# Nanobody variants against ribosomal protein uL24

The target was the bacterial large ribosomal subunit protein uL24.

Target sequence: MARLKSGDTVEVISGAEKGKRGKVLNVDLGSGRVTVQGVNMVYKHLRKSQKHPQGGRIQLESGVDISNVMLIDPKDGKPTRVRMEIDGNGKKVRVSSRSGEPV

Starting nanobody, numbered sequentially rather than by an antibody scheme: EVQLVESGGGVVQPGRSLRLSCAASGFTISKANMHWVRQAPGKGLEWIGNINKLGGTLYNPSLKSLVTISRDDSTNTLYLQMNSLRAEDTAIYYCARIDYGFGPDDAPHASWGKGTLVTVSS

Predicted structure:
């Protein structure tokens, strides 16, 4: 079950980007990928158009597999799994399995 | 419909500063990944940098000390501050909304303004 959302602080826990941290920019549940600020930087080619026939390149975060990142526990700053709890107002809240703090 | 309108270009002396604006309509600029790109006469497109929806910026390393990208969410306007302008900074400057690609082969989809000309000349 995907629990990431834009603005979350995550750490890459496997692969070539292991150990890097950043904020989640976008999540694509269909492909199971996430873009993380400053992580997996690639050049992407802009499509040629009538206005820009020469095209060009930009630098963007490319997606990483969502299973390769973990949320950061706000209390101890370490990667953590999360669970869903119901708060005193009956609303779902995402909490760190390490500290029980909302993330 | 998405529209991007750049302004603030013109003739400026070397060594001066200039701030360009990009007025956005048809979408909320703070929910988009916004870029500045320029094209010098006879050259290809040169990426200047971006500001993402979290306010984070990334710059072309060759320009990083000379430029600053910001936005004003209340006016839905993107800005490019350029300092210590040189003759080689003469170009048409474009703002763009460029959507993320998630796959390795995905081409980004972009919406472009019409551009504003900056001429750096004595």
């Amino acid at each position: 079950m995907a629990r990431l959302k834009s603005g979350d602080t995550v750490e890459v826990i496997s692969g070539a980007e292991k150990g890097k941290r950043g904020k989640v920019l976008n999540v694509d549940l269909g492909s199971g990928r996430v873009t993380v600020q400053g992580v997996n930087m690639v050049y992407k080619h802009l499509r040629k158009s009538q206005k820009h026939p020469q095209g060009g390149r930009i630098q963007l975060e490319s997606g990483v597999d969502i299973s390769n990142v973990m949320l950061i526990d706000p209390k101890d700053g370490k990667p953590t799994r999360v669970r869903m709890e119901i708060d005193g107002n009956g609303k779902k809240v995402r909490v760190s399995s390490r500290s029980g703090e909302p993330v | 419909e998405v529209q991007l309108v750049e302004s603030g270009g013109g003739v400026v002396q070397p060594g001066r500063s200039l701030r360009l604006s990009c007025a956005a309509s048809g979408f909320t600029i703070s929910k988009a990944n916004m870029h500045w790109v320029r094209q010098a006469p006879g050259k290809g497109l040169e990426w200047i940098g971006n500001i993402n929806k979290l306010g984070g910026t990334l710059y072309n390393p060759s320009l990083k000390s000379l430029v600053t990208i910001s936005r004003d969410d209340s006016t839905n306007t993107l800005y490019l501050q350029m300092n210590s302008l040189r003759a080689e900074d003469t170009a048409i400057y474009y703002c763009a909304r460029i959507d993320y690609g998630f796959g390795p082969d995905d081409a980004p989809h972009a919406s472009w303004g019409k551009g504003t000309l900056v001429t750096v000349s004595s």

Nothing here was measured; all structures and outcomes were computed predictions.

## 1. F102→H

The F102→H change in CDR3 was predicted to be neutral for binding. Phenylalanine had packed against target N26, V27, D28, R33 and T35, whereas histidine hydrogen-bonded to D28. The backbone of binder P104 gained a bond to target K44, and binder K53 lost one to target N26. The gains and losses may have cancelled, and the parent was kept.

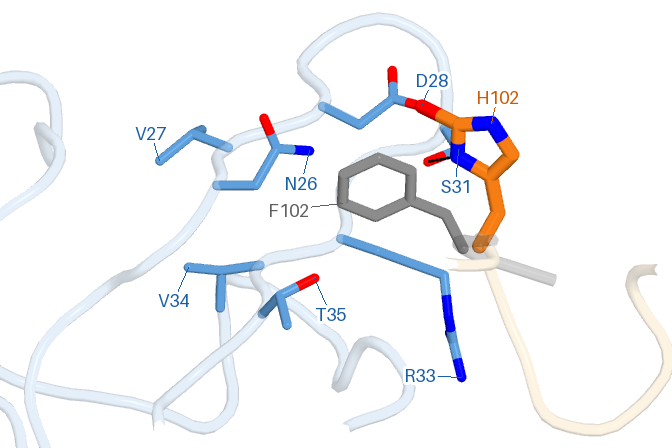
F102→H near target N26, D28, R33 and T35, with the old side chain gray, the new one orange and target residues blue. Throughout, dashed lines are the polar contacts of just the one model drawn; only those that persist from model to model count as bonds in the text.

## 2. G56→Q

Predicted binding to the target after G56→Q was reduced. This CDR2 glycine had only grazed target Q37, and the variant could not be placed reliably on the target. The loop may need glycine's small size or backbone freedom, though there were no new contacts to confirm it. Glycine stayed.

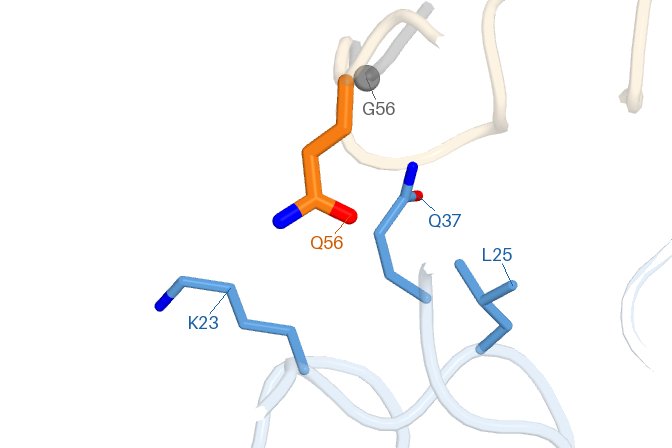
G56→Q with target K23, L25 and Q37.

## 3. L58→F and Y100→A

Together, L58→F and Y100→A left modelled binding about as it was. In CDR2, leucine had brushed target M41, while phenylalanine lay against target Q37 and G38. In CDR3, alanine gave up tyrosine's packing with target L25 and T35 and met target L60 instead. Binder L45 also lost contact with target G55 and G56. One mutation could have masked the other, and neither was carried forward.

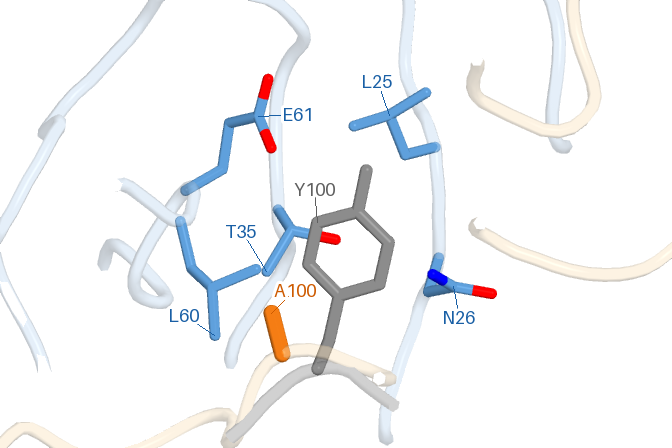
Y100→A with target L25, T35 and L60.

## 4. Y100→W

The Y100→W change was computed to be neutral for binding. Tryptophan kept tyrosine's contact with target T35 but exchanged target L25 for K44 and L60, while binder K53 picked up packing against L25. The larger ring seemed to redistribute contacts without improving the fit, so the parent stood.

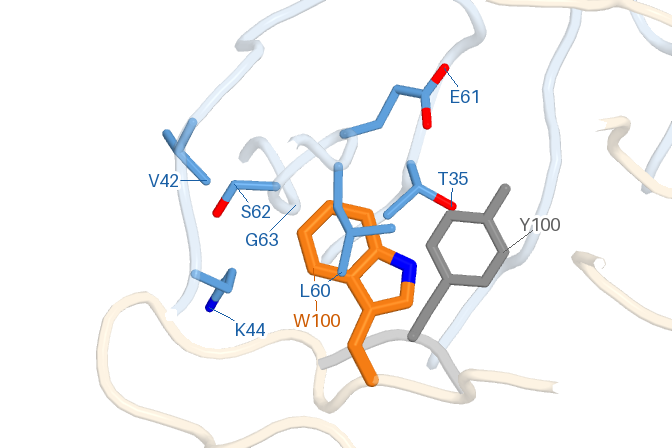
Y100→W with target T35, K44 and L60.

## 5. N33→Q

Binding after N33→Q was essentially unchanged in the prediction. This CDR1 asparagine had skimmed target L60, and the longer glutamine only skimmed L60 and E61. Binder Y100 shifted its packing from target L25 to L60. Exchanging one amide for another probably mattered little at such a peripheral position, and the mutation was dropped.

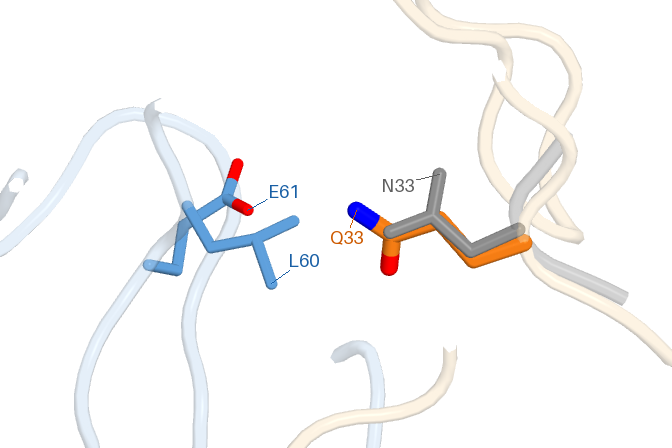
N33→Q with target L60 and E61.

## 6. N52→Y

What N52→Y did to predicted binding was weaken it. In CDR2, asparagine had rested against target L25 and hydrogen-bonded to target Q37. With tyrosine, no trustworthy arrangement of the complex emerged. A bulky ring may not fit where a compact amide could both pack and bond. The parent kept N52.

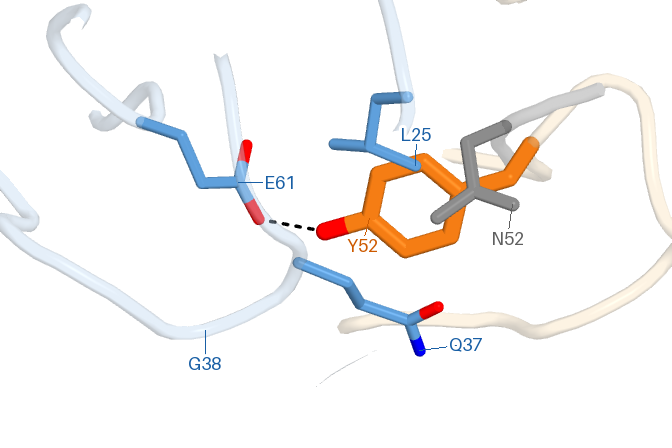
N52→Y with target L25, Q37, G38 and E61.

## 7. F102→L and G103→Y

The combined F102→L and G103→Y change helped binding in the model. Leucine retained only target D28 among phenylalanine's packing partners, but its backbone hydrogen-bonded to target R33 and to the backbone of target G63. Where glycine had hardly reached target K44, tyrosine packed against R33 and made backbone hydrogen bonds to target K44 and S62. The backbone of binder P104 also bonded to K44, although binder L45 lost target G55 and binder K53 lost its bond to target N26.

An aromatic ring can lie favorably against arginine, and the new backbone bonds suggested a better-seated CDR3. This variant could not divide the credit between its mutations. It became the parent.

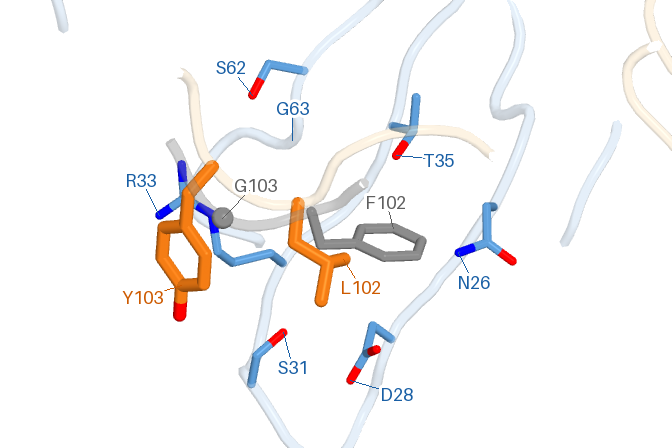
F102→L and G103→Y with target D28, R33, S62 and G63.

## 8. K53→L

Modelled binding to the target fell after K53→L. The CDR2 lysine had hydrogen-bonded to target S6 and the backbone of target L25, and had packed against L25. Leucine made only glancing contact with L25. New contacts from binder G44 and L45 to target Q54 and G55 did not rescue the variant. A lost hydrogen bond is not always an important one, so the cost may have lain in how leucine itself suited this loop position. Lysine was retained.

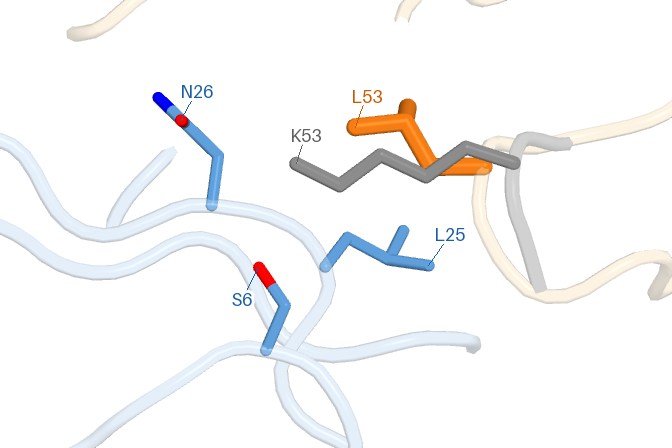
K53→L with target S6, L25 and N26.

## 9. D105→T

The predicted effect of D105→T was to weaken binding greatly. This CDR3 aspartate had scarcely touched target K44, yet the threonine variant had no dependable pose. Direct contacts did not explain so large a loss. Aspartate might have supported the loop's shape, or its negative charge might have complemented the nearby lysine. It stayed in the parent.

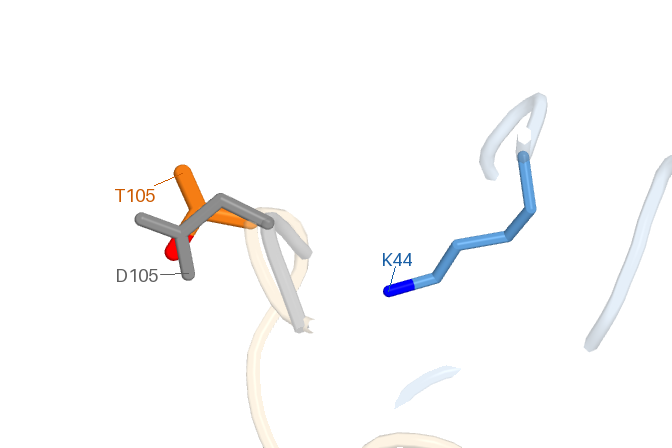
D105→T with target K44.

## 10. Y103→D

The Y103→D change was predicted to hurt binding. Tyrosine's packing against target R33 and its backbone bonds to target K44 and S62 gave way to a faint contact with K44. Binder K53, Y100 and G101 also lost their respective contacts with target S6, T35 and G63, although binder L45 regained target G55. An acid might look attractive near arginine and lysine, but the ring's broad surface apparently seated the loop better. Tyrosine was kept.

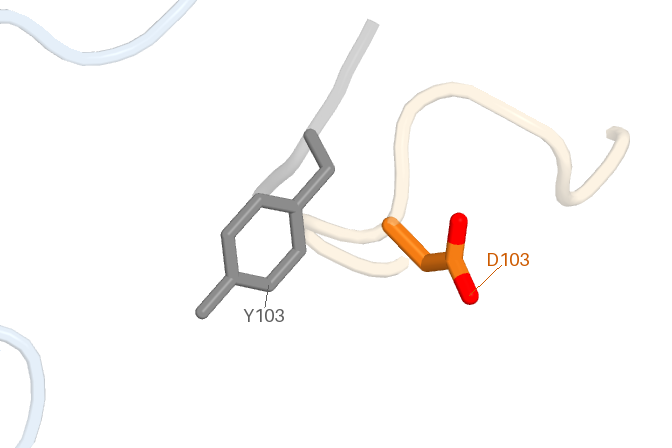
Y103→D, with the parent laid onto the new pose and no target residue near enough to be drawn.

## 11. G101→P

Computed binding after G101→P was improved. Proline preserved the bond between this CDR3 residue's backbone and that of target G63, and added packing against target L60 and S62. Binder Y103 lost its backbone bonds to target K44 and S62, so those were evidently dispensable here. Proline offers nonpolar surface while restricting the backbone, and either property may have helped. This variant became the parent.

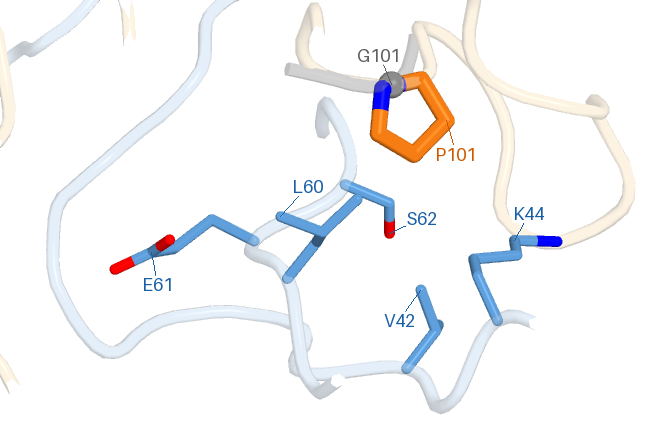
G101→P with target K44, L60 and S62.

## 12. D99→E and L102→F

What D99→E and L102→F together did to modelled binding was weaken it. At CDR3 position 99, either acid only brushed target L60. Phenylalanine at 102 kept the backbone bonds to target R33 and G63 and the packing with target D28, but leaned on target N26 instead of R33. Binder V37 lost contact with target L46. This comparison alone could not assign the loss to either mutation, and both were discarded.

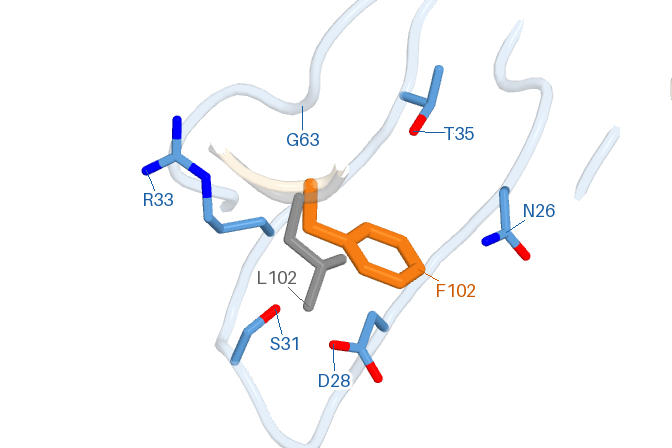
L102→F in the paired variant, with target N26, D28, R33 and G63.

## 13. L102→F

The L102→F change alone hurt predicted binding. The backbone bonds to target R33 and G63 and the contact with target D28 again survived, and packing against R33 again disappeared. Binder Y103 recovered a backbone bond to target S62, without making up the difference. Phenylalanine was thus unfavorable even without D99→E, perhaps because leucine fitted more snugly beside R33 in this version of the loop. Leucine stayed.

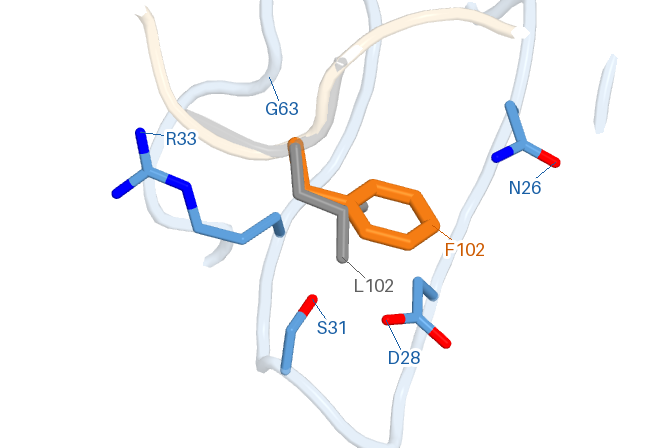
L102→F alone, with target N26, D28, R33 and G63.

## 14. P101→H

Binding to the target after P101→H was sharply reduced in the prediction. Histidine kept proline's contacts with target L60, S62 and G63 and added target K44. Elsewhere, binder L45, W47 and K53 gained contacts, while binder V37, Y94 and Y100 lost packing with target L46, K48 and T35, respectively. The local contacts did not account for the size of the drop. Since proline outperformed both glycine and histidine, its compact, constrained ring was a plausible advantage, and it was retained.

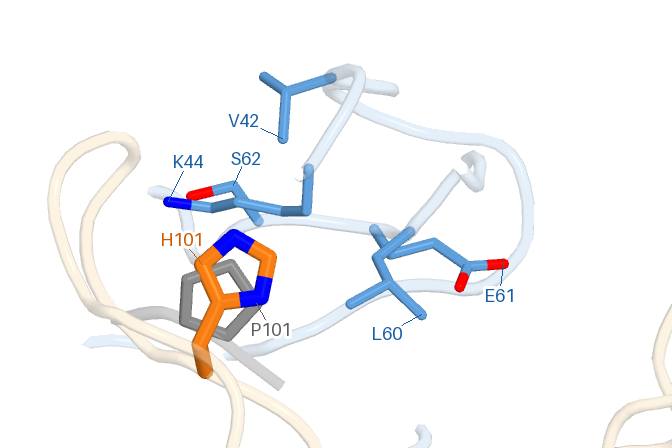
P101→H with target K44, L60 and S62.

## 15. H35→F

The H35→F mutation left computed binding much as it was. The CDR1 histidine had lightly touched target I58 and L60, whereas phenylalanine packed properly against I58. Binder W47 gained contact with target Q59, but binder P108 lost target L60. A sensible hydrophobic pairing thus brought no clear net benefit, and the parent was unchanged.

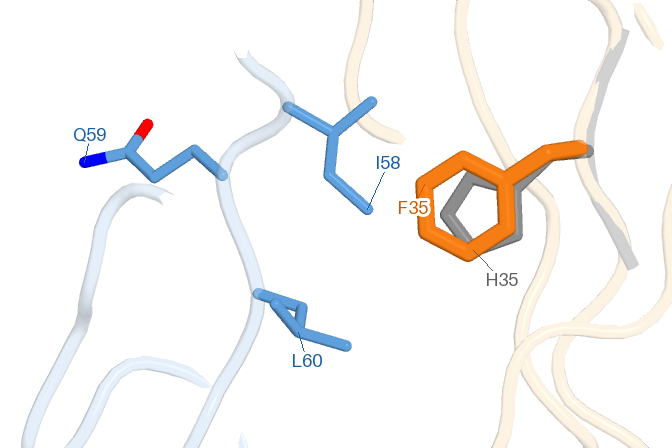
H35→F with target I58, Q59 and L60.

## 16. L102→K

The L102→K change hurt binding in the model. Lysine still lay against target D28, but no salt bridge appeared, and both the packing with target R33 and the backbone bonds to R33 and G63 vanished. Binder V37 and L45 lost target L46, and binder K53 lost target S6, despite new packing by binder W47, L58 and Y100. Repulsion from R33 may have outweighed any attraction to D28. The mutation was not kept.

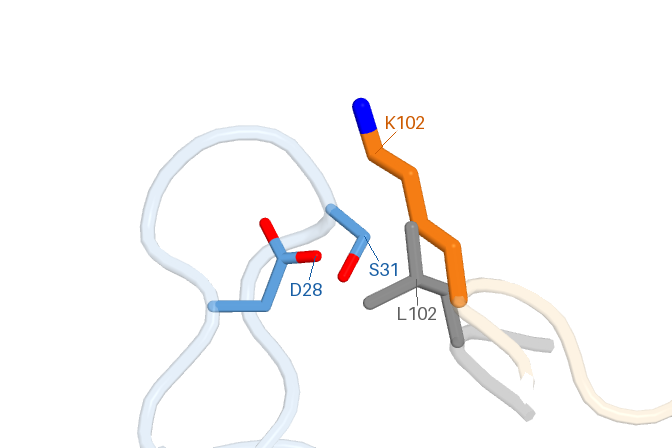
L102→K with target D28 and S31, the parent laid onto the new pose.

## 17. K53→P

Predicted binding after K53→P was improved. Lysine's hydrogen bonds to target S6 and the backbone of target L25 disappeared, and proline merely grazed L25. Binder P104 gained packing against target S62, while binder L54 lost target G7 and binder W112 lost target L46. These contacts did not explain the gain. Leucine had lost the same bonds and fared worse in an earlier parent, so proline may have helped by shaping CDR2. The mutation was carried forward.

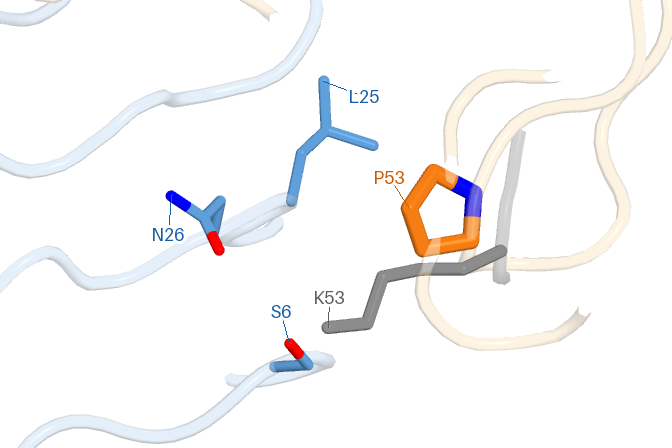
K53→P with target S6, L25 and N26.

## What the predictions favored against uL24

The best design carried K53→P, G101→P, F102→L and G103→Y. It was predicted to bind far better than the starting nanobody, with a confidently modelled interface.

Its sequence: EVQLVESGGGVVQPGRSLRLSCAASGFTISKANMHWVRQAPGKGLEWIGNINPLGGTLYNPSLKSLVTISRDDSTNTLYLQMNSLRAEDTAIYYCARIDYPLYPDDAPHASWGKGTLVTVSS

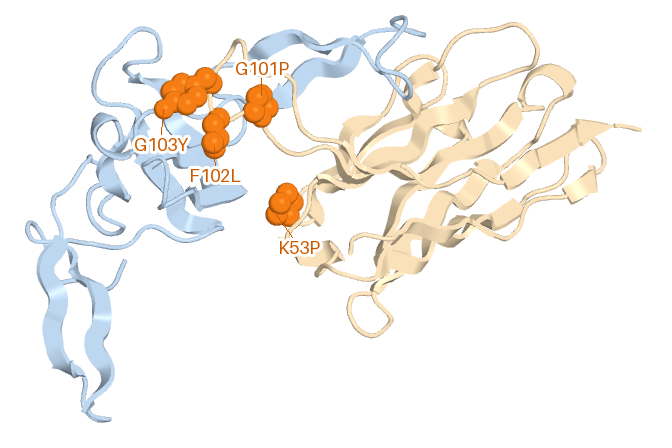
The whole final complex, with the target pale blue, the binder pale orange and the side chains that differ from the start as orange spheres.

CDR3 carried much of the modelled interface. The predictions favored proline at 101 against target L60 and S62, leucine at 102 against target D28 and R33, and an aromatic tyrosine rather than an acid at 103, also against R33. The loop's backbone supplied hydrogen bonds, from P101 and L102 to target G63, from L102 to R33, and from P104 and D106 to target K44. Binder Y100 covered target L25, T35 and E61, although that position had tolerated tryptophan in the starting design.

In CDR2, the predictions favored a compact asparagine at 52 and proline at 53, with binder N52 and L54 resting on target L25. Nonpolar and aromatic framework residues completed the interface: binder V37, L45, Y94 and W112 gathered around target L46, R47 and K48, while binder W47 joined CDR3's I98 on target I58. None of those was mutated, so their preferences remained untested.

The predictions disfavored tyrosine at binder position 52, leucine at 53, glutamine at 56, phenylalanine or lysine in place of L102, and aspartate at 103. The changes most to avoid were P101→H and D105→T. Overall, this target appeared to reward well-shaped loops with closely fitting side chains more than added bulk or seemingly complementary charges.